# Tuning a nanobody against sulfite reductase subunit beta

The surface this nanobody covers on bacterial sulfite reductase subunit beta brings together a short helical stretch, a nearby loop and the adjoining strands. It mixes exposed hydrophobic side chains with polar groups and positive charge. All structures and binding effects described here are computed, and none has been measured.

Target sequence: MSKIEPLLAKHELSSEGIVIRMTGCPNGCARSYLAEIGFVGTAYGRYNVHIGGDRQGLRLNKIWKENLDEASILNEVDELFHQFKLKRVGSESFGDFAFRTYFN

Starting nanobody: QVQLVESGGGSVQAGGSLRLSCAASGQTSSIDIYGWFRQAPGKEREGVAALIVADGEPYYADSVKGRFTVSLDNAKNTVYLQMNSLKPEDTALYYCAAYSIEGGGGGGSRILSYWGQGTQVTVSA

Co-folded model of the target and the binder:
């Protein structure tokens, strides 16, 4: 998780307020399923990546990539931020951008 | 399986209050998140409130913050939406939803969703 902050800075997104949550416990930490980006542990050092939650915590995110290690997660998040900056419409949040782009 | 039954809808004058109830039955111990949604005619369904069962943390749409309160009575397996200071723009069909999060080991997470039939709320100017 600490390595996500440099990616936010790289894409000039540090002040965007993207809601990002991580859990190693898929049954006990439900708030990660409401985040704009959620990482849900599947094994030691492995996570499913969920995107598309809204900033208010009212839309569940959806699974996007499964069972990624840290290096893969960082690469995928880097590309997601790049696409967000490139294809963002108006002032939409990251979660709304992702919902519109990858699940419609 | 989980069944959700909403009640408490009706007509009220602007500025009034209503309390919606959502009675959950079946395998309710598996529910991780309750949500309230609404859909006005000609509009897309929108989230109104959500509640995380484990710690009671609530979430609200900006349009209802300070006016609506979501709560859970664990003994009755009933989730409530207290709606105060109602406005005509709150007129909608209100739905209760419940989400059960399963899995997440080596296979990935599954979300099972359950929905009620909806209860109508009408707010007159």
């Amino acid at each position: 998780m600490s390595k996500i902050e440099p990616l936010l800075a790289k894409h000039e997104l540090s002040s965007e307020g993207i809601v990002i949550r991580m859990t190693g416990c898929p049954n006990g930490c439900a708030r990660s399923y409401l985040a704009e980006i959620g990482f849900v542990g599947t094994a030691y050092g492995r996570y499913n990546v969920h995107i598309g939650g809204d900033r208010q915590g009212l839309r569940l995110n959806k699974i996007w990539k499964e069972n990624l290690d840290e290096a893969s997660i960082l690469n995928e998040v880097d590309e997601l931020f790049h696409q967000f900056k490139l294809k963002r419409v108006g002032s939409e949040s990251f979660g709304d951008f992702a919902f519109r782009t990858y699940f419609n | 399986q989980v069944q959700l039954v909403e009640s408490g809808g009706g007509s009220v004058q602007a500025g009034g209050s209503l309390r919606l109830s959502c009675a959950a039955s079946g395998q309710t111990s598996s529910i991780d998140i309750y949500g309230w949604f609404r859909q006005a005619p000609g509009k897309e369904r929108e989230g109104v409130a959500a509640l995380i069962v484990a710690d009671g943390e609530p979430y609200y749409a900006d349009s209802v913050k300070g006016r609506f309160t979501v709560s859970l009575d664990n003994a009755k397996n009933t989730v409530y939406l207290q709606m105060n200071s109602l406005k005509p723009e709150d007129t909608a069909l209100y739905y209760c939803a419940a989400y059960s999060i399963e899995g997440g080991g080596g296979g990935g997470s599954r979300i099972l969703s359950y929905w009620g039939q909806g209860t109508q709320v009408t707010v007159s100017a």

Numbering runs sequentially along each chain rather than following an antibody scheme. Every edit is in the binder, and each design is compared with the baseline, the best design up to that point.

At the start, binder I33 (CDR1) and I52 (CDR2) lie against target A30 and L34, while binder D55 and E57 form salt bridges with target R31. Binder Y59 and framework D62 meet the target loop at G57 and Q56. CDR3 covers target A30, Y33 and L60.

## Design 1: Y59N

Predicted binding is stronger with Y59N. The CDR2 tyrosine rests against target L34 and G57, whereas asparagine gives up L34 and hydrogen-bonds to the G57 backbone. Glycine leaves its backbone accessible, which probably suits a short polar partner. The gain comes despite binder E57 losing its salt bridge to target R31, and this design becomes the baseline.

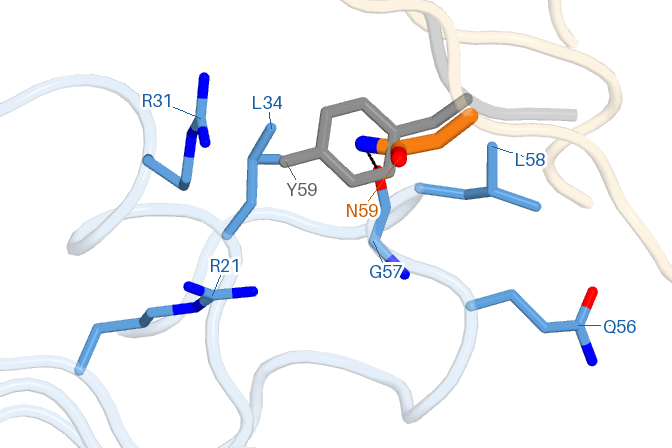
Y59N near target L34 and G57, with the old side chain in gray, the new one in orange and target residues in blue. Each close-up shows one of several predicted models, with close polar atoms joined by dashes; the text counts only contacts that most of the models share.

## Design 2: E57L

E57L leaves predicted binding about the same. In this baseline the CDR2 glutamate only grazes target R31, and leucine does likewise, so removing the charge apparently costs little. The edit is not kept.

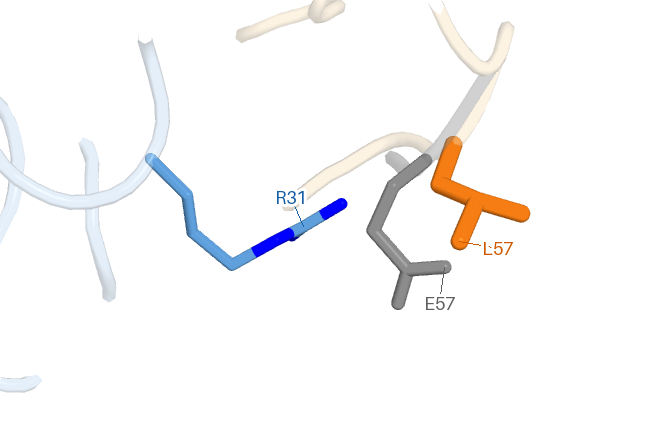
E57L beside target R31.

## Design 3: I101W

With I101W, predicted binding hardly moves. In CDR3, isoleucine touches target A30 and Y33, while the larger tryptophan spans Y33 and L60. Binder S109 also stops resting against target Y33, so gains and losses may cancel. The baseline keeps I101.

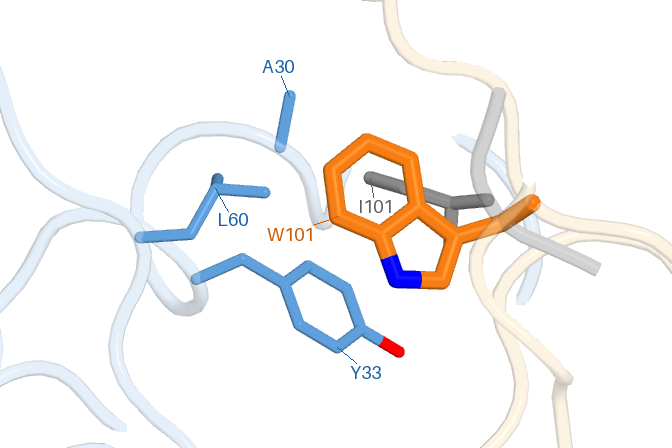
I101W with target A30, Y33 and L60.

## Design 4: G108S, S109E and I111V

Together, G108S, S109E and I111V give stronger predicted binding. At CDR3 position 109, serine reaches only target Y33. Glutamate hydrogen-bonds to target Y33, N48 and H50 and lies against Y33, V40 and I63, extending the interface onto the strands.

Binder S108 makes no lasting contact where glycine brushed target N48, and V111 keeps target Y33 but loses L60. The glutamate is the likeliest contributor, although this design cannot separate the edits. All three enter the baseline.

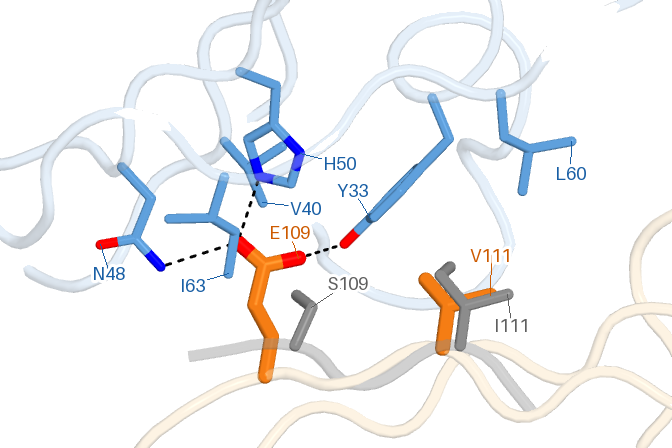
S109E and I111V among target Y33, V40, N48, H50, L60 and I63.

## Design 5: N59H

N59H makes no real difference to predicted binding. Histidine preserves both the close fit against target G57 and the hydrogen bond to its backbone, suggesting that either side chain can do this job. Target L60 trades contact with binder I33 for V111. N59 stays.

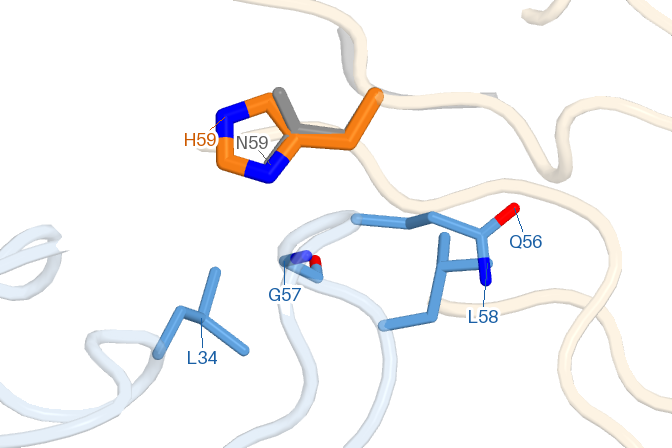
N59H beside target Q56, G57 and L58.

## Design 6: N59E

Predicted binding is weaker with N59E. Glutamate leaves target G57 and forms a salt bridge with target R31, while binder G103 gains a backbone hydrogen bond to target N27. These apparently fail to replace the G57 interaction that asparagine and histidine share. The edit is dropped.

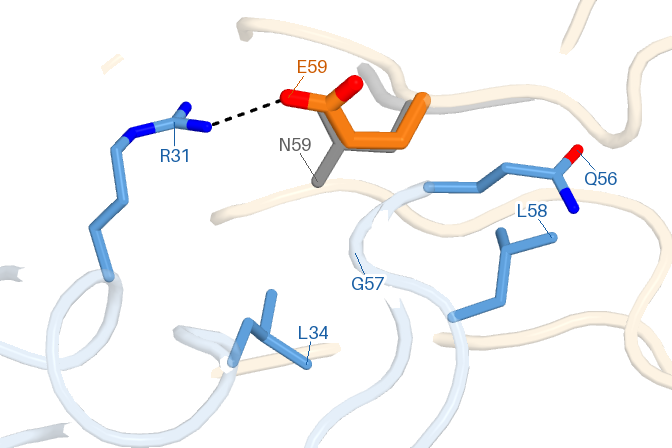
N59E with target R31 and G57.

## Design 7: V111F

V111F weakens predicted binding. The ring adds target L60 to valine's contact with Y33, but its CDR3 neighbours shift. Binder E109 loses its hydrogen bond to target Y33 and its contact with I63, and binder I33 leaves target L60.

Binder S108 gains a hydrogen bond to target E66, and binder E109 settles against target H50, yet the added bulk seems to disturb more than it supplies. V111 remains.

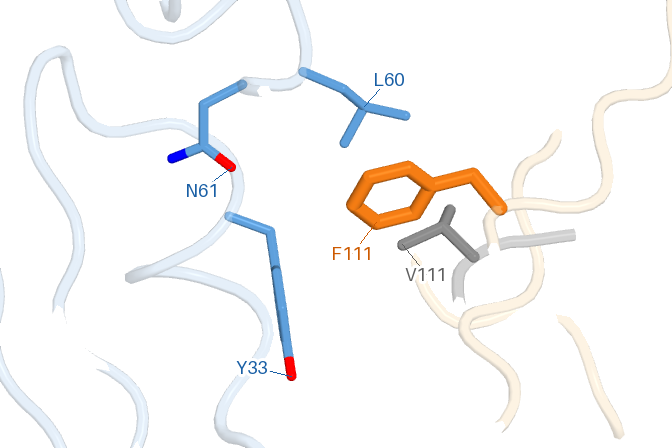
V111F near target Y33 and L60.

## Design 8: I52W, E57Y and I101M

Combining I52W, E57Y and I101M makes predicted binding far weaker. The complex cannot be modelled reliably, so the new contacts are unknown. In the baseline, binder I52 fits against target R31 and L34, binder E57 skims R31, and binder I101 meets target A30 and Y33. Large rings in CDR2 might crowd the helical stretch, but no single edit can be blamed. None is kept.

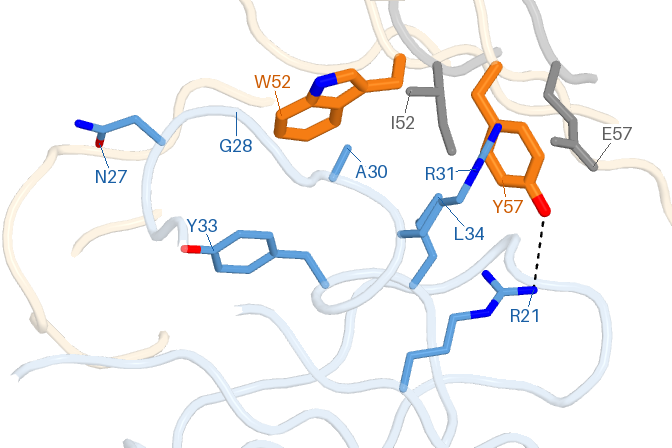
I52W and E57Y near target A30, R31 and L34.

## Design 9: D55N

Predicted binding is essentially unchanged by D55N. The CDR2 aspartate's salt bridge to target R31 disappears, and neutral asparagine finds no persistent partner. The bridge may be worth little, as is common for exposed ion pairs, or a new contact between binder V111 and target L60 may compensate. The baseline retains D55.

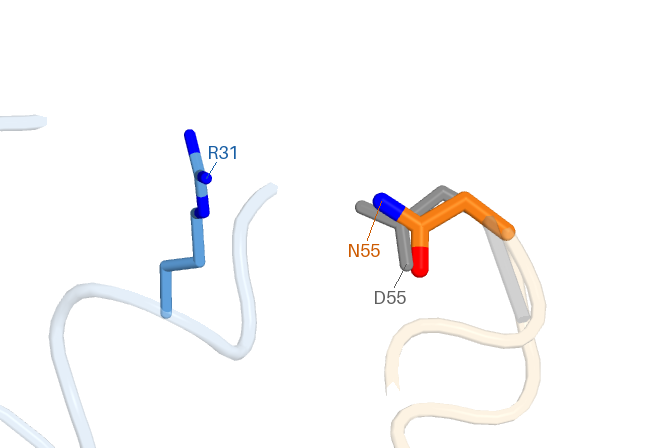
D55N beside target R31.

## Design 10: A50K

A50K gives weaker predicted binding. This CDR2 alanine sits against target L58. Lysine keeps that contact, hydrogen-bonds to the L58 backbone and reaches target L60, which binder I33 no longer touches. Placing a charge between leucines may cost more than the hydrogen bond returns. A50 stays.

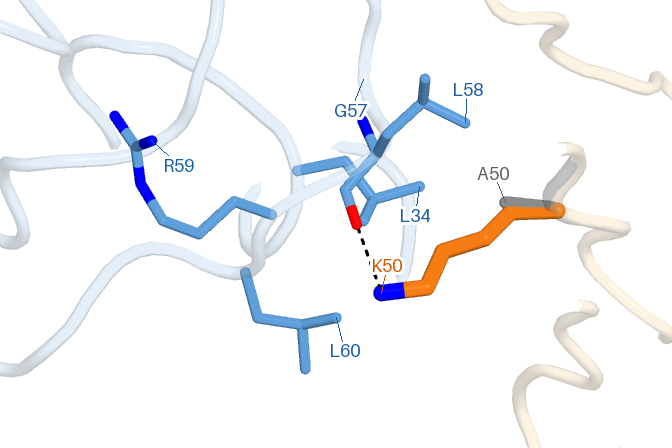
A50K with target L58 and L60.

## Design 11: A50S, I52G and Y99V

Predicted binding is much weaker with A50S, I52G and Y99V together. No dependable binding arrangement emerges. The replaced residues meet target L58 (binder A50), R31 and L34 (binder I52), and L60 (binder Y99). Each replacement is smaller or more polar, so lost hydrophobic contact is a plausible cause, though the individual shares are unknown. The baseline stands.

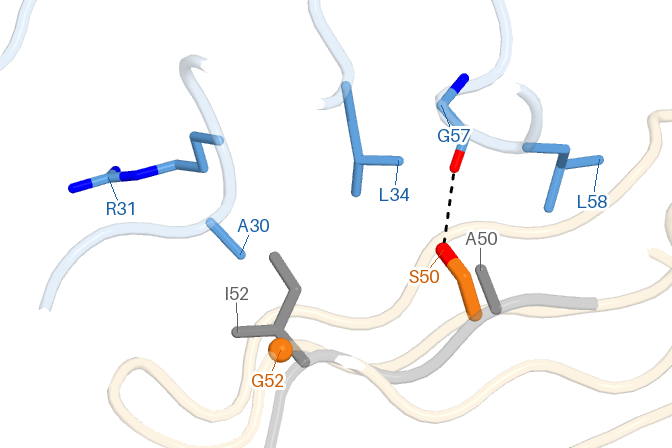
A50S and I52G near target R31, L34 and L58.

## Design 12: D32E and G103R

The pair D32E and G103R strengthens predicted binding. In CDR1, either acid at position 32 only brushes target A30. In CDR3, glycine 103 has just a glancing contact with target P26, whereas arginine hydrogen-bonds to the backbone of target P26 and G28 and lies along N27. Its long side chain is well suited to reaching backbone carbonyls, making it the likelier contributor.

Binder G107 also gains a backbone hydrogen bond to target N48, while binder I101, E109 and V111 lose contact with target A30, V40 and Y33, respectively. Both edits are carried forward.

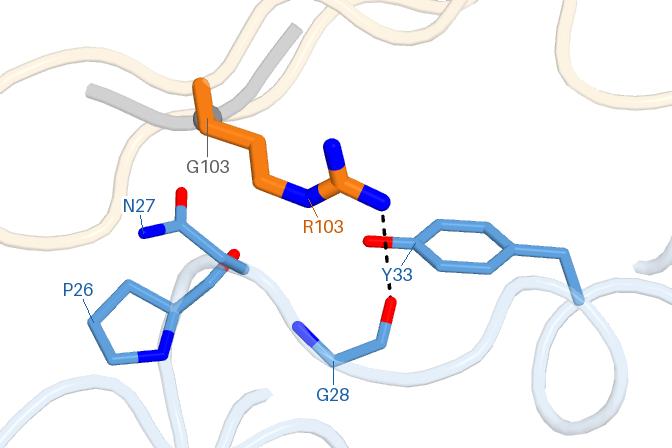
G103R with target P26, N27, G28 and Y33.

## Design 13: I101W

On the current baseline, I101W yields stronger predicted binding. Isoleucine now touches only target Y33, and tryptophan adds L60. Binder R103 gains a hydrogen bond to target Y33, and binder E109 shifts its close contact from that ring to target H50. Binder I33 and I52 lose target L60 and A30, respectively.

This edit is neutral in design 3, so its value appears to depend on its neighbours. Here it has no A30 contact to surrender, and R103 and E109 are in place. W101 joins the baseline.

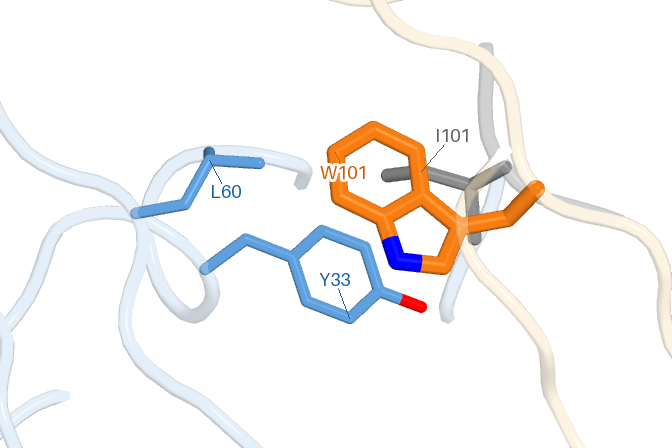
I101W against target Y33 and L60.

## Design 14: W101I and E109S

Making W101I and E109S together leaves predicted binding far weaker. Isoleucine trades target L60 for A30, and serine is too short to maintain glutamate's hydrogen bonds to target Y33, N48 and H50. Binder R103 moves from target Y33 toward N27 and G28, and binder I33 regains target L60. The drop is larger than the gain from tryptophan in design 13, suggesting that E109 matters too. Neither edit is kept.

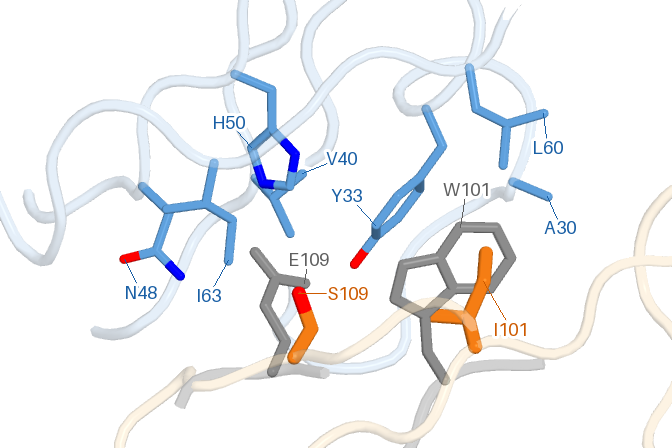
E109S and W101I near target Y33, N48, H50 and L60.

## Design 15: A50Y and W101V

A50Y with W101V sharply weakens predicted binding. The modelled placement is too uncertain to assign contacts. Tyrosine may be too large for alanine's spot against target L58, and valine is probably too short to span target Y33 and L60. Either or both could be responsible, and the baseline is unchanged.

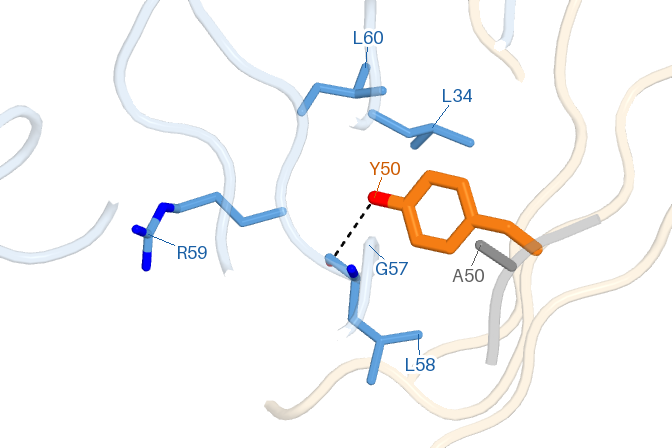
A50Y near target L58 and L60.

## Design 16: R103G

R103G alone makes predicted binding much weaker. Arginine rests against target P26 and hydrogen-bonds to its backbone and to target Y33, while glycine holds on to nothing. Binder E109 also loses its close fit against target H50, though binder I52 regains target A30. This isolates position 103 and supports arginine as the main contributor in design 12. R103 stays.

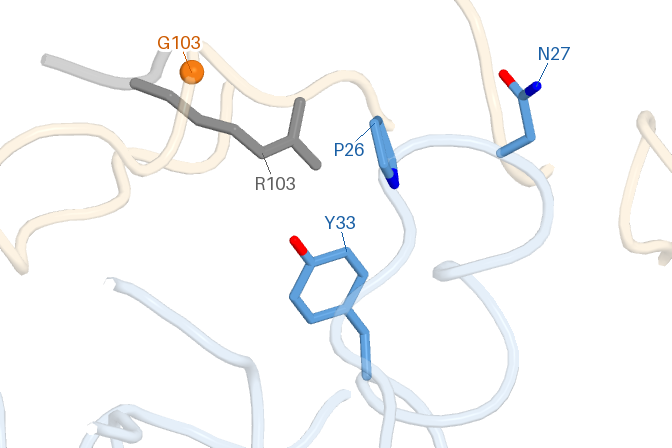
R103G with target P26, N27 and Y33.

## Design 17: Y99S

Predicted binding is far weaker with Y99S. The CDR3 tyrosine covers target L60, and with serine there the complex has no trustworthy model. The ring may both bury the leucine and support the CDR3 loop, although the contacts cannot distinguish these roles. Y99 is retained.

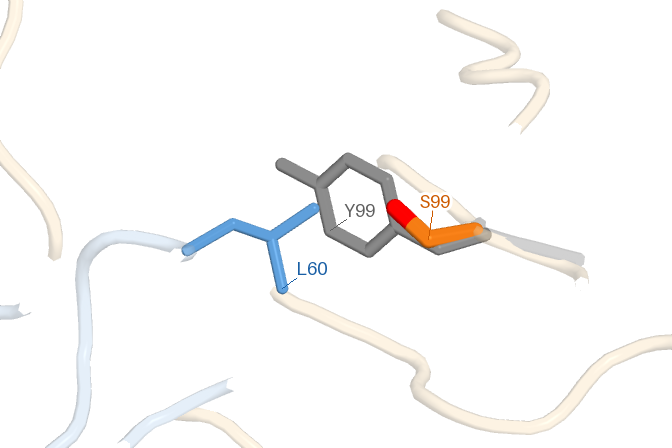
Y99S near target L60, with the variant laid onto the earlier design's pose.

## Design 18: W101I and R103G

W101I plus R103G gives much weaker predicted binding. Isoleucine again swaps target L60 for A30, and glycine only skims target P26 and N27, without arginine's hydrogen bonds. Binder I33 recovers target L60, and binder E109 recovers contact with target Y33 and V40, but these do not appear to compensate. The result agrees with designs 13 and 16, and both edits are discarded.

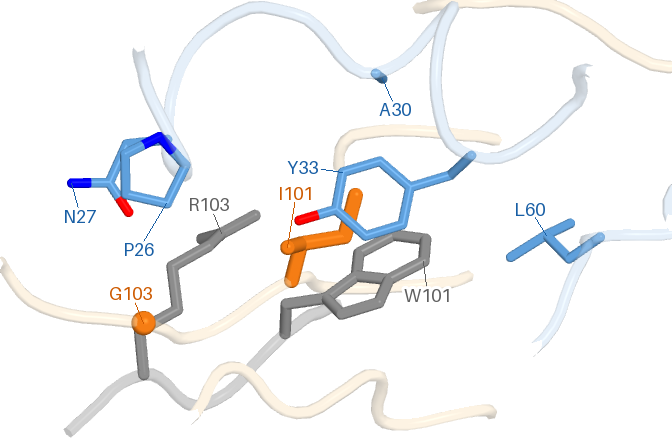
W101I and R103G near target P26, N27, A30, Y33 and L60.

## The best design overall

Design 13 is the best, with far stronger predicted binding than the starting nanobody and a confidently modelled interface. It carries D32E, Y59N, I101W, G103R, G108S, S109E and I111V.

Final nanobody: QVQLVESGGGSVQAGGSLRLSCAASGQTSSIEIYGWFRQAPGKEREGVAALIVADGEPNYADSVKGRFTVSLDNAKNTVYLQMNSLKPEDTALYYCAAYSWERGGGGSERVLSYWGQGTQVTVSA

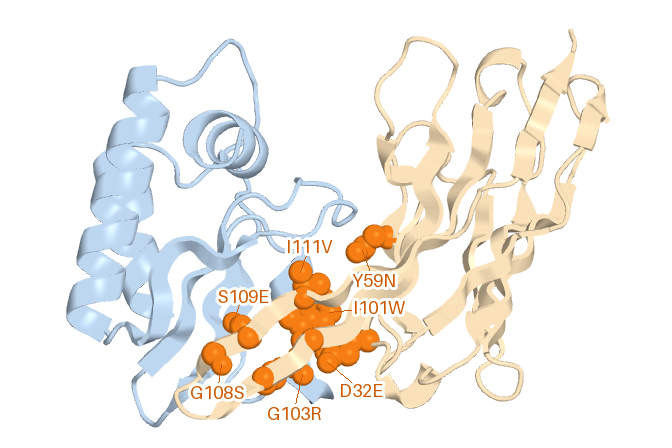
The whole final complex, with the target in pale blue, the binder in pale orange and side chains that differ from the start as orange spheres.

## What this target wants from a binder

The predictions favor a CDR3 that combines aromatic cover with long polar side chains. Binder Y99 covers target L60, and binder W101 spans target Y33 and L60, helping once its neighbours have changed. Arginine at binder 103 links the target P26 backbone with Y33. Glutamate at binder 109 bonds to target Y33, N48 and H50, though its benefit is seen only in combined edits.

In CDR2, they favor asparagine or histidine at 59 to hydrogen-bond with the target G57 backbone, and alanine at 50 against target L58. Binder I33 and I52 supply hydrophobic contact around target L34, but neither is tested alone. Binder D55 and E57 both form salt bridges with target R31 in the final model, yet each loses its charge at little predicted cost in earlier designs.

The predictions argue against shrinking binder 99, 101 or 103, and against lysine at 50, glutamate at 59 or phenylalanine at 111. Those last three all make new contacts while weakening predicted binding, so judge each added contact alongside whatever it displaces.